# Interface edits in a nanobody designed against a GIY-YIG domain-containing protein

The starting design was a 112-residue nanobody (VHH) that lay across a strand and neighboring helices of its target, a GIY-YIG domain-containing protein. All structures and binding effects described here are computed estimates, and experiments would be needed to confirm them.

Target sequence: METYSVYIITNKPKGVLYIGVTKDLKRRIRQHKNKVHPTTFSARYNLNILVYFENHEEKESALLREKRIKKWNRDWKVELIEKTNPNWEDLISEIK

Starting nanobody sequence: EVQLVESGGGLVQAGGSLRLSCVASGINIDRHPIAWYRQPPGNERDWVATILGSIADYADSVKGRFTVSRDNAKNTLYLQMNSLEPEDTATYYCWDFRNAIWGQGTLVTVSS

Residues are numbered sequentially along each chain, without an antibody numbering scheme. The binder's CDR3 ran along the target strand from Tyr52 to His56, pairing backbone to backbone with target Asn55. CDR2 rested on a largely helical surface that included target Arg68, Trp72, Trp76, Glu79, Leu80 and Lys83, while CDR1 reached target Tyr52 and Lys83. In the binder's framework, Tyr37 hydrogen-bonded to target Ser61, Trp47 lay against target Leu64 and Arg68, and Trp102 met target Glu57.

Each mutant was made from, and compared with, the template, meaning the best design up to that point. Edits always refer to the binder.

## Mutant 1: Trp95Gln

Trp95, in CDR3, lay against target Asn55 and hydrogen-bonded to that residue's backbone. Replacing it with glutamine caused a large predicted loss, and the edit was discarded. The mutant could not be placed reliably on the target. Glutamine can also donate a hydrogen bond, so the missing ingredient was probably the broad, rigid indole ring, which both covers surface and holds its donor in place.

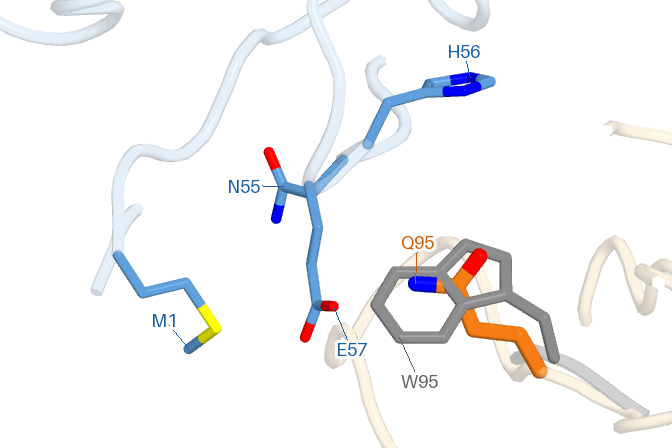
Trp95Gln is shown near target Asn55, His56 and Glu57, with the old side chain in gray, the new one in orange and target residues in blue. Dashes in these pictures mark polar contacts in a single prediction; the text counts only contacts that most of the models share.

## Mutant 2: Ser54Asp

In CDR2, Ser54 hydrogen-bonded to target Glu79 through both its backbone and its side chain. Predicted binding was weaker with aspartate, so serine stayed. Those bonds disappeared, leaving one negative charge close to another. Elsewhere, binder Lys63 came near the similarly charged target Arg68, and binder Ala100 left target Asn55. Exchanging a hydroxyl donor for a carboxylate that repels its partner likely explains the loss.

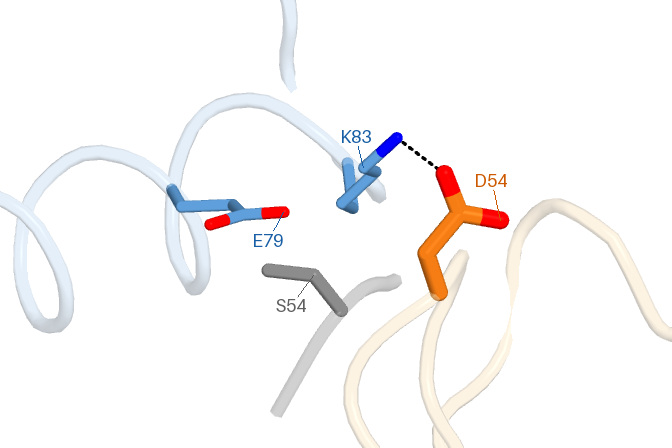
Ser54Asp is shown with target Glu79 and Lys83.

## Mutant 3: Pro33Thr

Pro33 of CDR1 rested against target Tyr52. The change to threonine gave a predicted gain, and this mutant became the template. Thr33 formed a hydrogen bond to the same tyrosine. Threonine is close to proline in size but carries a hydroxyl, which probably let it satisfy the tyrosine's polar group without crowding the site.

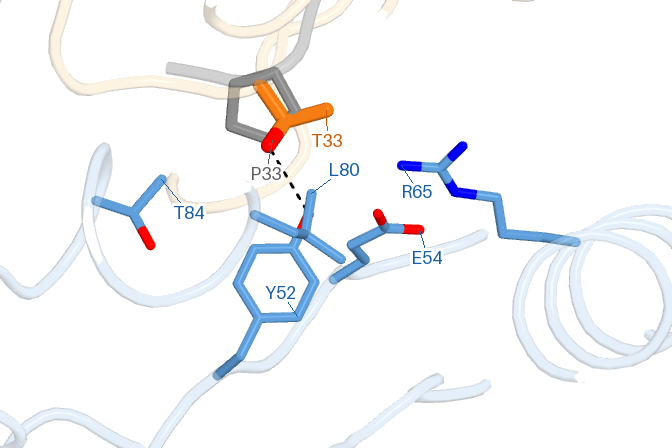
Pro33Thr is shown among target Tyr52, Glu54, Arg65, Leu80 and Thr84.

## Mutant 4: Ser54Glu

Binder Ser54, still bonded to target Glu79 by backbone and side chain, was next changed to glutamate. The edit was predicted to be damaging and was not kept. The backbone hydrogen bond survived, but the side-chain bond did not. The longer side chain may have let the charges stay apart, yet like aspartate it could not replace serine as a donor to the target's carboxylate.

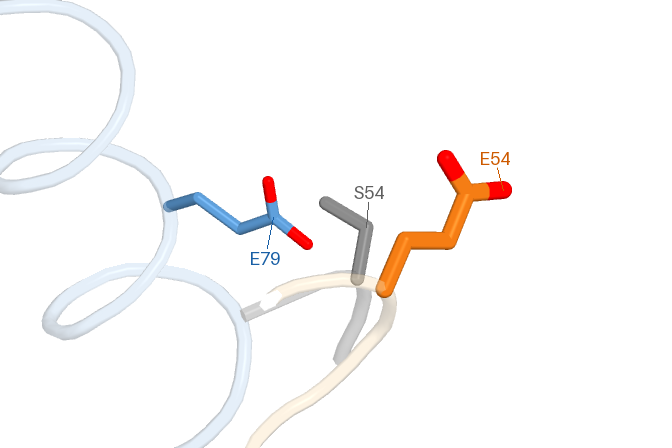
Ser54Glu is shown beside target Glu79.

## Mutant 5: Tyr58Asn

Tyr58, in CDR2, used its backbone to hydrogen-bond to target Arg68. With asparagine there, predicted binding was essentially unchanged, and the template retained tyrosine. Asn58 made the same bond. Because the contact belonged to the main chain, the aromatic ring apparently contributed little to the interface.

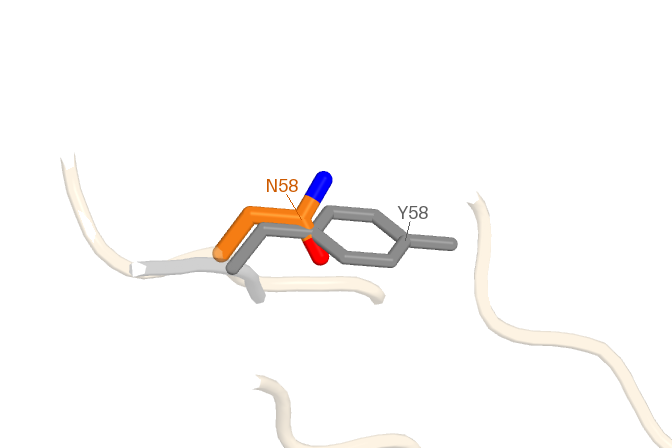
Tyr58Asn is shown with no target residue close enough to be drawn.

## Mutant 6: Ser54Asn and Phe97Ile

This mutant altered Ser54, the partner of target Glu79, together with Phe97 in CDR3. The phenylalanine lay on target Glu54 and His56, and its backbone paired with target Asn55. A large predicted loss followed, and neither edit was retained. No dependable bound arrangement emerged. Asparagine may have fitted poorly in place of the small serine, or isoleucine may have disturbed the strand contact, but the effects could not be separated.

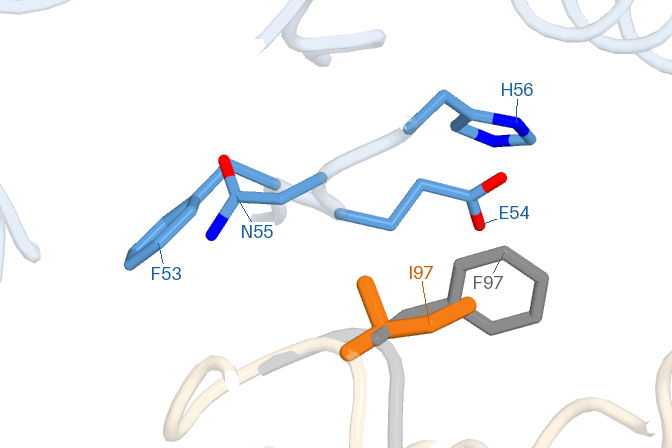
Phe97Ile is shown against target Phe53, Glu54, Asn55 and His56.

## Mutant 7: His32Phe and Arg98Tyr

His32 of CDR1 only grazed target Thr84. Arg98 of CDR3 was more deeply engaged: it lay against target Phe53, bonded through its backbone to target Asn55 and formed a salt bridge with target Glu94. Predicted binding became much weaker with the two aromatic replacements, and the template stood. The mutant's position on the target was uncertain. Tyrosine cannot form the salt bridge, which makes the removal of arginine a plausible cause, although Phe32 may also have contributed.

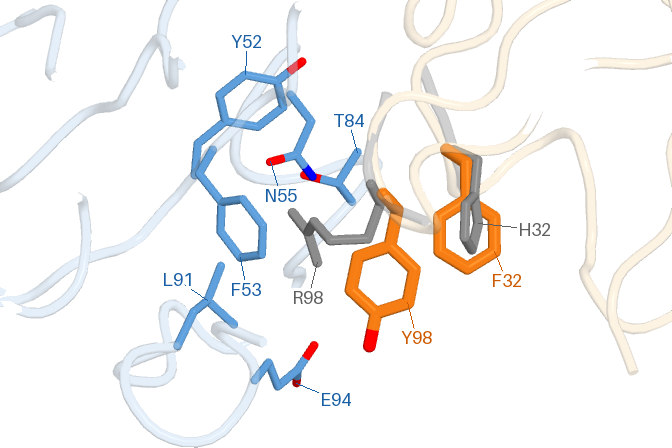
Arg98Tyr and His32Phe are shown with the mutant laid onto the template's pose, near target Tyr52, Phe53, Asn55, Thr84 and Glu94.

## Mutant 8: Asn99Trp and Ala100Thr

Further along CDR3, Asn99 made marginal contact with target Lys96, and Ala100 sat against target Asn55. Enlarging both was predicted to be severely damaging, so both edits were dropped. Trp99 still only brushed the lysine, Thr100 scarcely reached the asparagine, and the backbone bond from binder Arg98 to target Asn55 was lost. The added bulk seems to have loosened the loop from the strand, an effect that outweighed any relief from binder Arg70 moving away from target Lys83.

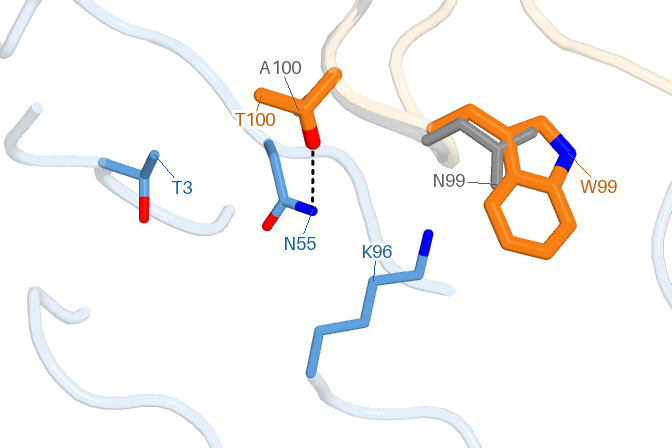
Ala100Thr and Asn99Trp are shown with target Thr3, Asn55 and Lys96.

## Mutant 9: Asp57Glu and Phe97Tyr

Asp57 in CDR2 lay against target Arg68 and formed a salt bridge with it, while Phe97 covered target Glu54 and His56 and paired with target Asn55. Together these conservative edits were predicted to be advantageous, and both entered the template.

Binder Glu57 stayed against target Arg68 but now formed its salt bridge with target Arg65. It also touched and hydrogen-bonded to target Trp72. Tyr97 reproduced the contacts of phenylalanine. Binder Ile55 lost contact with target Leu80, binder Tyr58 lost its bond to target Arg68, and binder Arg70 drew away from the like charge of target Lys83. The longer reach of glutamate is an attractive explanation, though neither edit was tested alone.

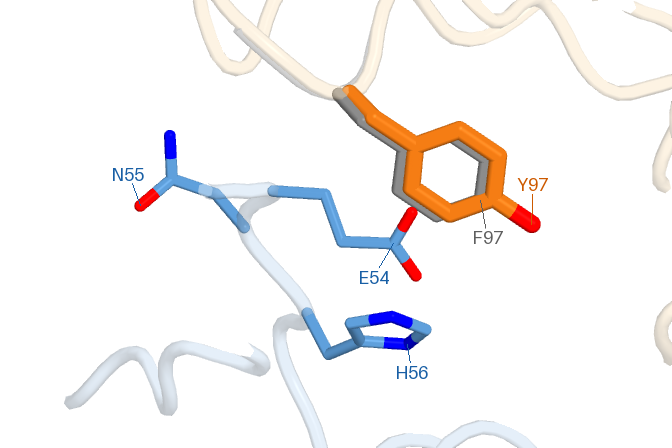
Phe97Tyr is shown with target Glu54, Asn55 and His56.

## Mutant 10: Gly53Asp

Gly53, in CDR2, lay just within reach of target Glu79 and Lys83. Introducing aspartate resulted in a predicted loss, and glycine was kept. Asp53 gained a salt bridge with the lysine and a backbone bond to the glutamate, but it also pressed its negative charge against that glutamate.

Other contacts rearranged. Binder Asp30 and Arg31 made new hydrogen bonds to target Lys83, and binder Arg45 paired with target Glu57. Meanwhile, binder Thr33 lost its bond to target Tyr52, binder Leu52 left target Thr84, and binder Ile55 left target Glu79. Repulsion and the disturbed fit probably cost more than the new bonds supplied.

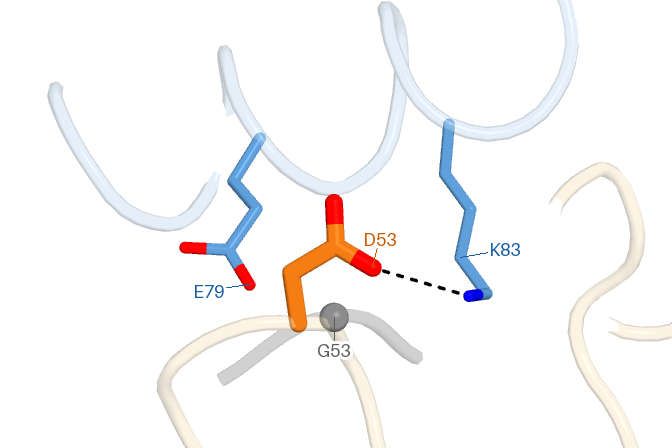
Gly53Asp is shown with target Glu79 and Lys83.

## Mutant 11: Leu52Val and Tyr97Thr

Leu52 of CDR2 nestled against target Leu80, Lys83 and Thr84. Tyr97 covered target Glu54 and His56 while its backbone held target Asn55. Predicted binding was stronger with the two smaller residues, and this mutant became the template.

Val52 remained against target Leu80 and Lys83 but no longer reached Thr84. Thr97 gave up target His56, keeping the contact with target Glu54 and the backbone bonds to Asn55. The contacts alone do not explain the gain. Both new residues are β-branched and may favor an extended backbone, but their separate contributions are unknown. An aromatic ring at binder position 97 was evidently dispensable.

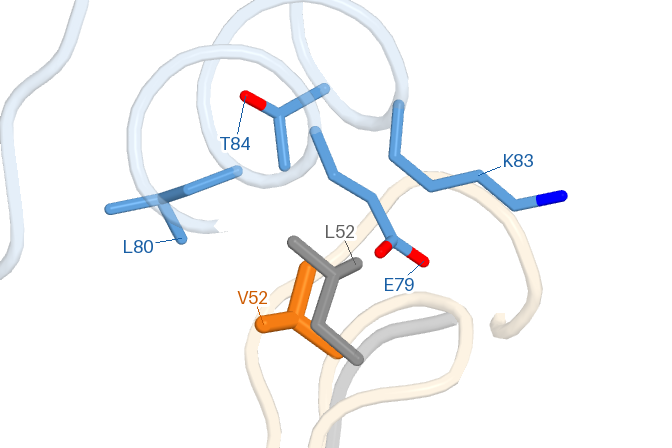
Leu52Val is shown near target Glu79, Leu80, Lys83 and Thr84.

## Mutant 12: Trp95Thr and Asn99Tyr

In this template, Trp95 lay on target Asn55 and Glu57 and bonded to the Asn55 backbone, while the backbone of Asn99 bonded to target Lys96. The pair of edits produced a large predicted loss and was set aside.

Thr95 made no persistent contact, and Tyr99 merely skimmed target Glu94. Binder Thr97 lost a backbone bond to target Asn55, and binder Ala100 slipped off the same residue. Recovered bonds from binder Arg45 to target Glu57 and from binder Tyr58 to target Arg68 did not compensate. Given mutant 1, removal of the tryptophan was probably a major cause, although Tyr99 may have added to it.

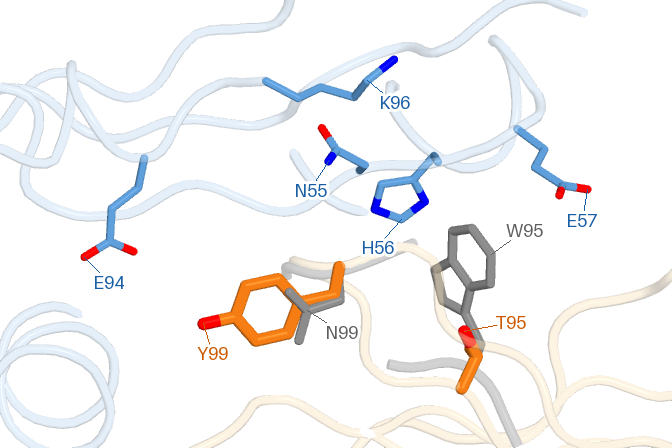
Trp95Thr and Asn99Tyr are shown with target Asn55, His56, Glu57, Glu94 and Lys96.

## Mutant 13: Ile55Ala and Arg98Glu

Ile55 of CDR2 fitted against target Trp72, Trp76 and Glu79. Arg98 engaged target Phe53 and Asn55 and formed a salt bridge with target Glu94. Predicted binding was far weaker after these edits, and neither was carried forward. The modelled complex was too uncertain for contacts to be assigned. Alanine would cover less of the target's tryptophans, and glutamate would turn attraction to target Glu94 into repulsion, so either could have been responsible.

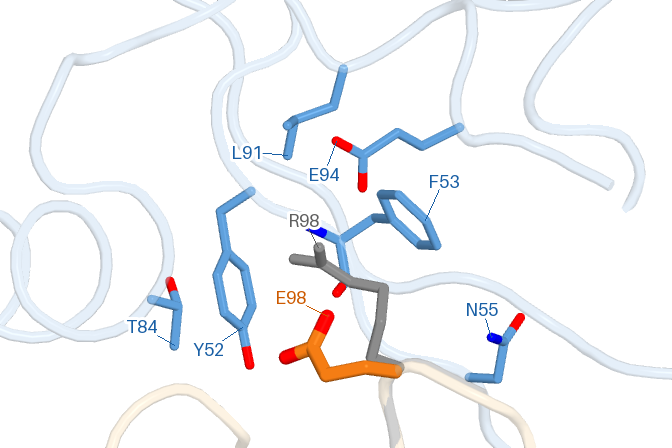
Arg98Glu is shown with the mutant laid onto the template's pose, near target Phe53, Asn55, Leu91 and Glu94.

## Mutant 14: Thr33Leu and Thr97Asp

Thr33 hydrogen-bonded to target Tyr52, and Thr97 lay against target Glu54 while pairing with target Asn55. Replacing both threonines was predicted to be highly damaging, so they remained in the template. No convincing binding geometry was found. Leucine lacks the hydroxyl that met the tyrosine, and aspartate would bring a negative charge next to target Glu54. Either or both may account for the result.

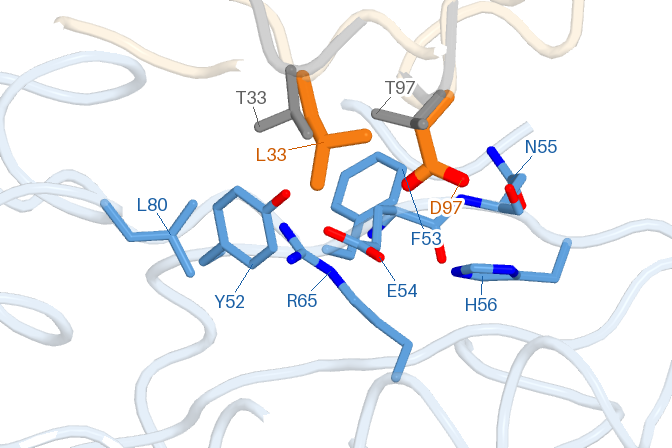
Thr97Asp and Thr33Leu are shown with the mutant laid onto the template's pose, near target Tyr52, Glu54, Asn55 and His56.

## Mutant 15: Asp30Glu and Thr33Pro

Both edits fell in CDR1, where Asp30 formed a salt bridge with target Lys83 and Thr33 bonded to target Tyr52. The predicted loss was large, and the template was unchanged. Glu30 made only slight contact with the lysine, and Pro33 rested on target Tyr52 and Thr84 without the hydrogen bond. Binder Ala100 also left target Asn55. A cost for restoring proline would agree with mutant 3, and the missing salt bridge may have deepened it.

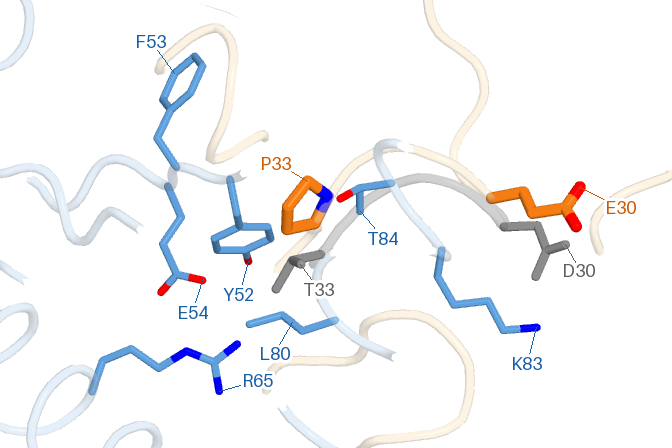
Thr33Pro and Asp30Glu are shown near target Tyr52, Leu80, Lys83 and Thr84.

## Mutant 16: Ile29Val

Ile29, in CDR1, had no lasting contact with the target. Valine was predicted to be tolerated but offered no clear advantage, so isoleucine stayed. Val29 likewise made no steady contact, and trimming a methyl group here probably left the binding surface undisturbed.

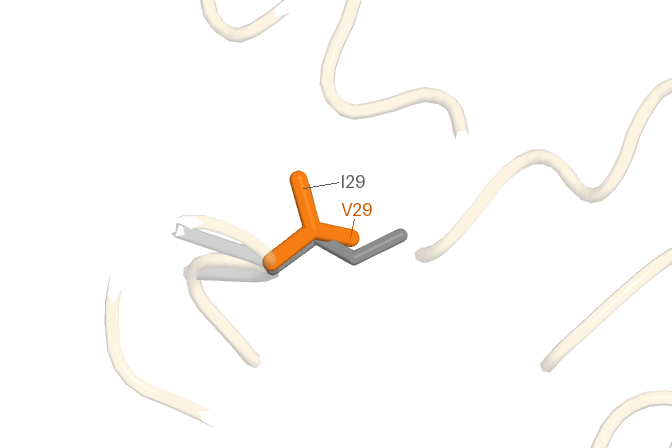
Ile29Val is shown with no target residue near enough to be drawn.

## The final design

The best design was mutant 11, which differed from the start by Pro33Thr, Leu52Val, Asp57Glu and Phe97Thr. Its predicted binding was much stronger than that of the starting nanobody, and its interface was modelled with confidence.

Final nanobody sequence: EVQLVESGGGLVQAGGSLRLSCVASGINIDRHTIAWYRQPPGNERDWVATIVGSIAEYADSVKGRFTVSRDNAKNTLYLQMNSLEPEDTATYYCWDTRNAIWGQGTLVTVSS

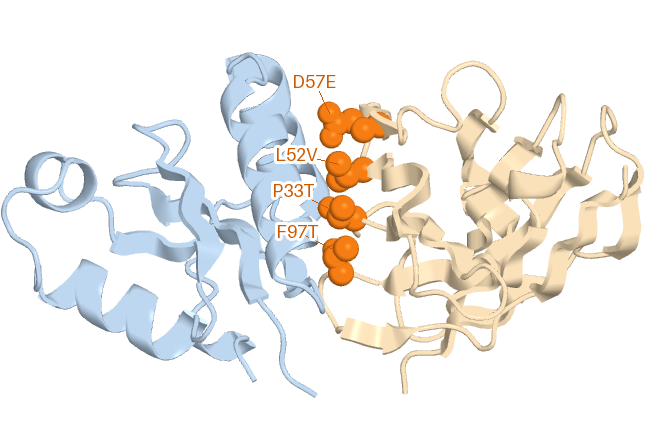
The whole final complex is shown with the target in pale blue, the binder in pale orange and the side chains that differ from the start as orange spheres.

## What this target wants from a binder

Along the target strand, the predictions favor a CDR3 held closely against target Asn55. Binder position 95 calls for tryptophan. Position 97 supplies backbone pairing and accommodated phenylalanine, tyrosine or threonine, whereas isoleucine and aspartate appeared only in paired edits with large predicted losses. Arginine at 98, reaching target Phe53 and Glu94, and small residues at 99 and 100 also seem preferable, although that evidence comes from double mutants.

On the helical surface, the predictions favor serine at binder position 54 as a donor to target Glu79. The best design also had a compact hydrophobic residue at 52, isoleucine at 55 against the target's tryptophans, and glutamate at 57 reaching target Arg65 and Trp72. In CDR1, threonine at 33 suited target Tyr52, and aspartate at 30 paired with target Lys83. Binder positions 29 and 58 each tolerated the one substitution tried.

The predictions argue against acidic residues at binder positions 53 and 54, beside target Glu79, against removing Trp95, and against bulk that loosens CDR3 from the strand. They favor preserving the close fit of the loops over adding contacts that disturb it.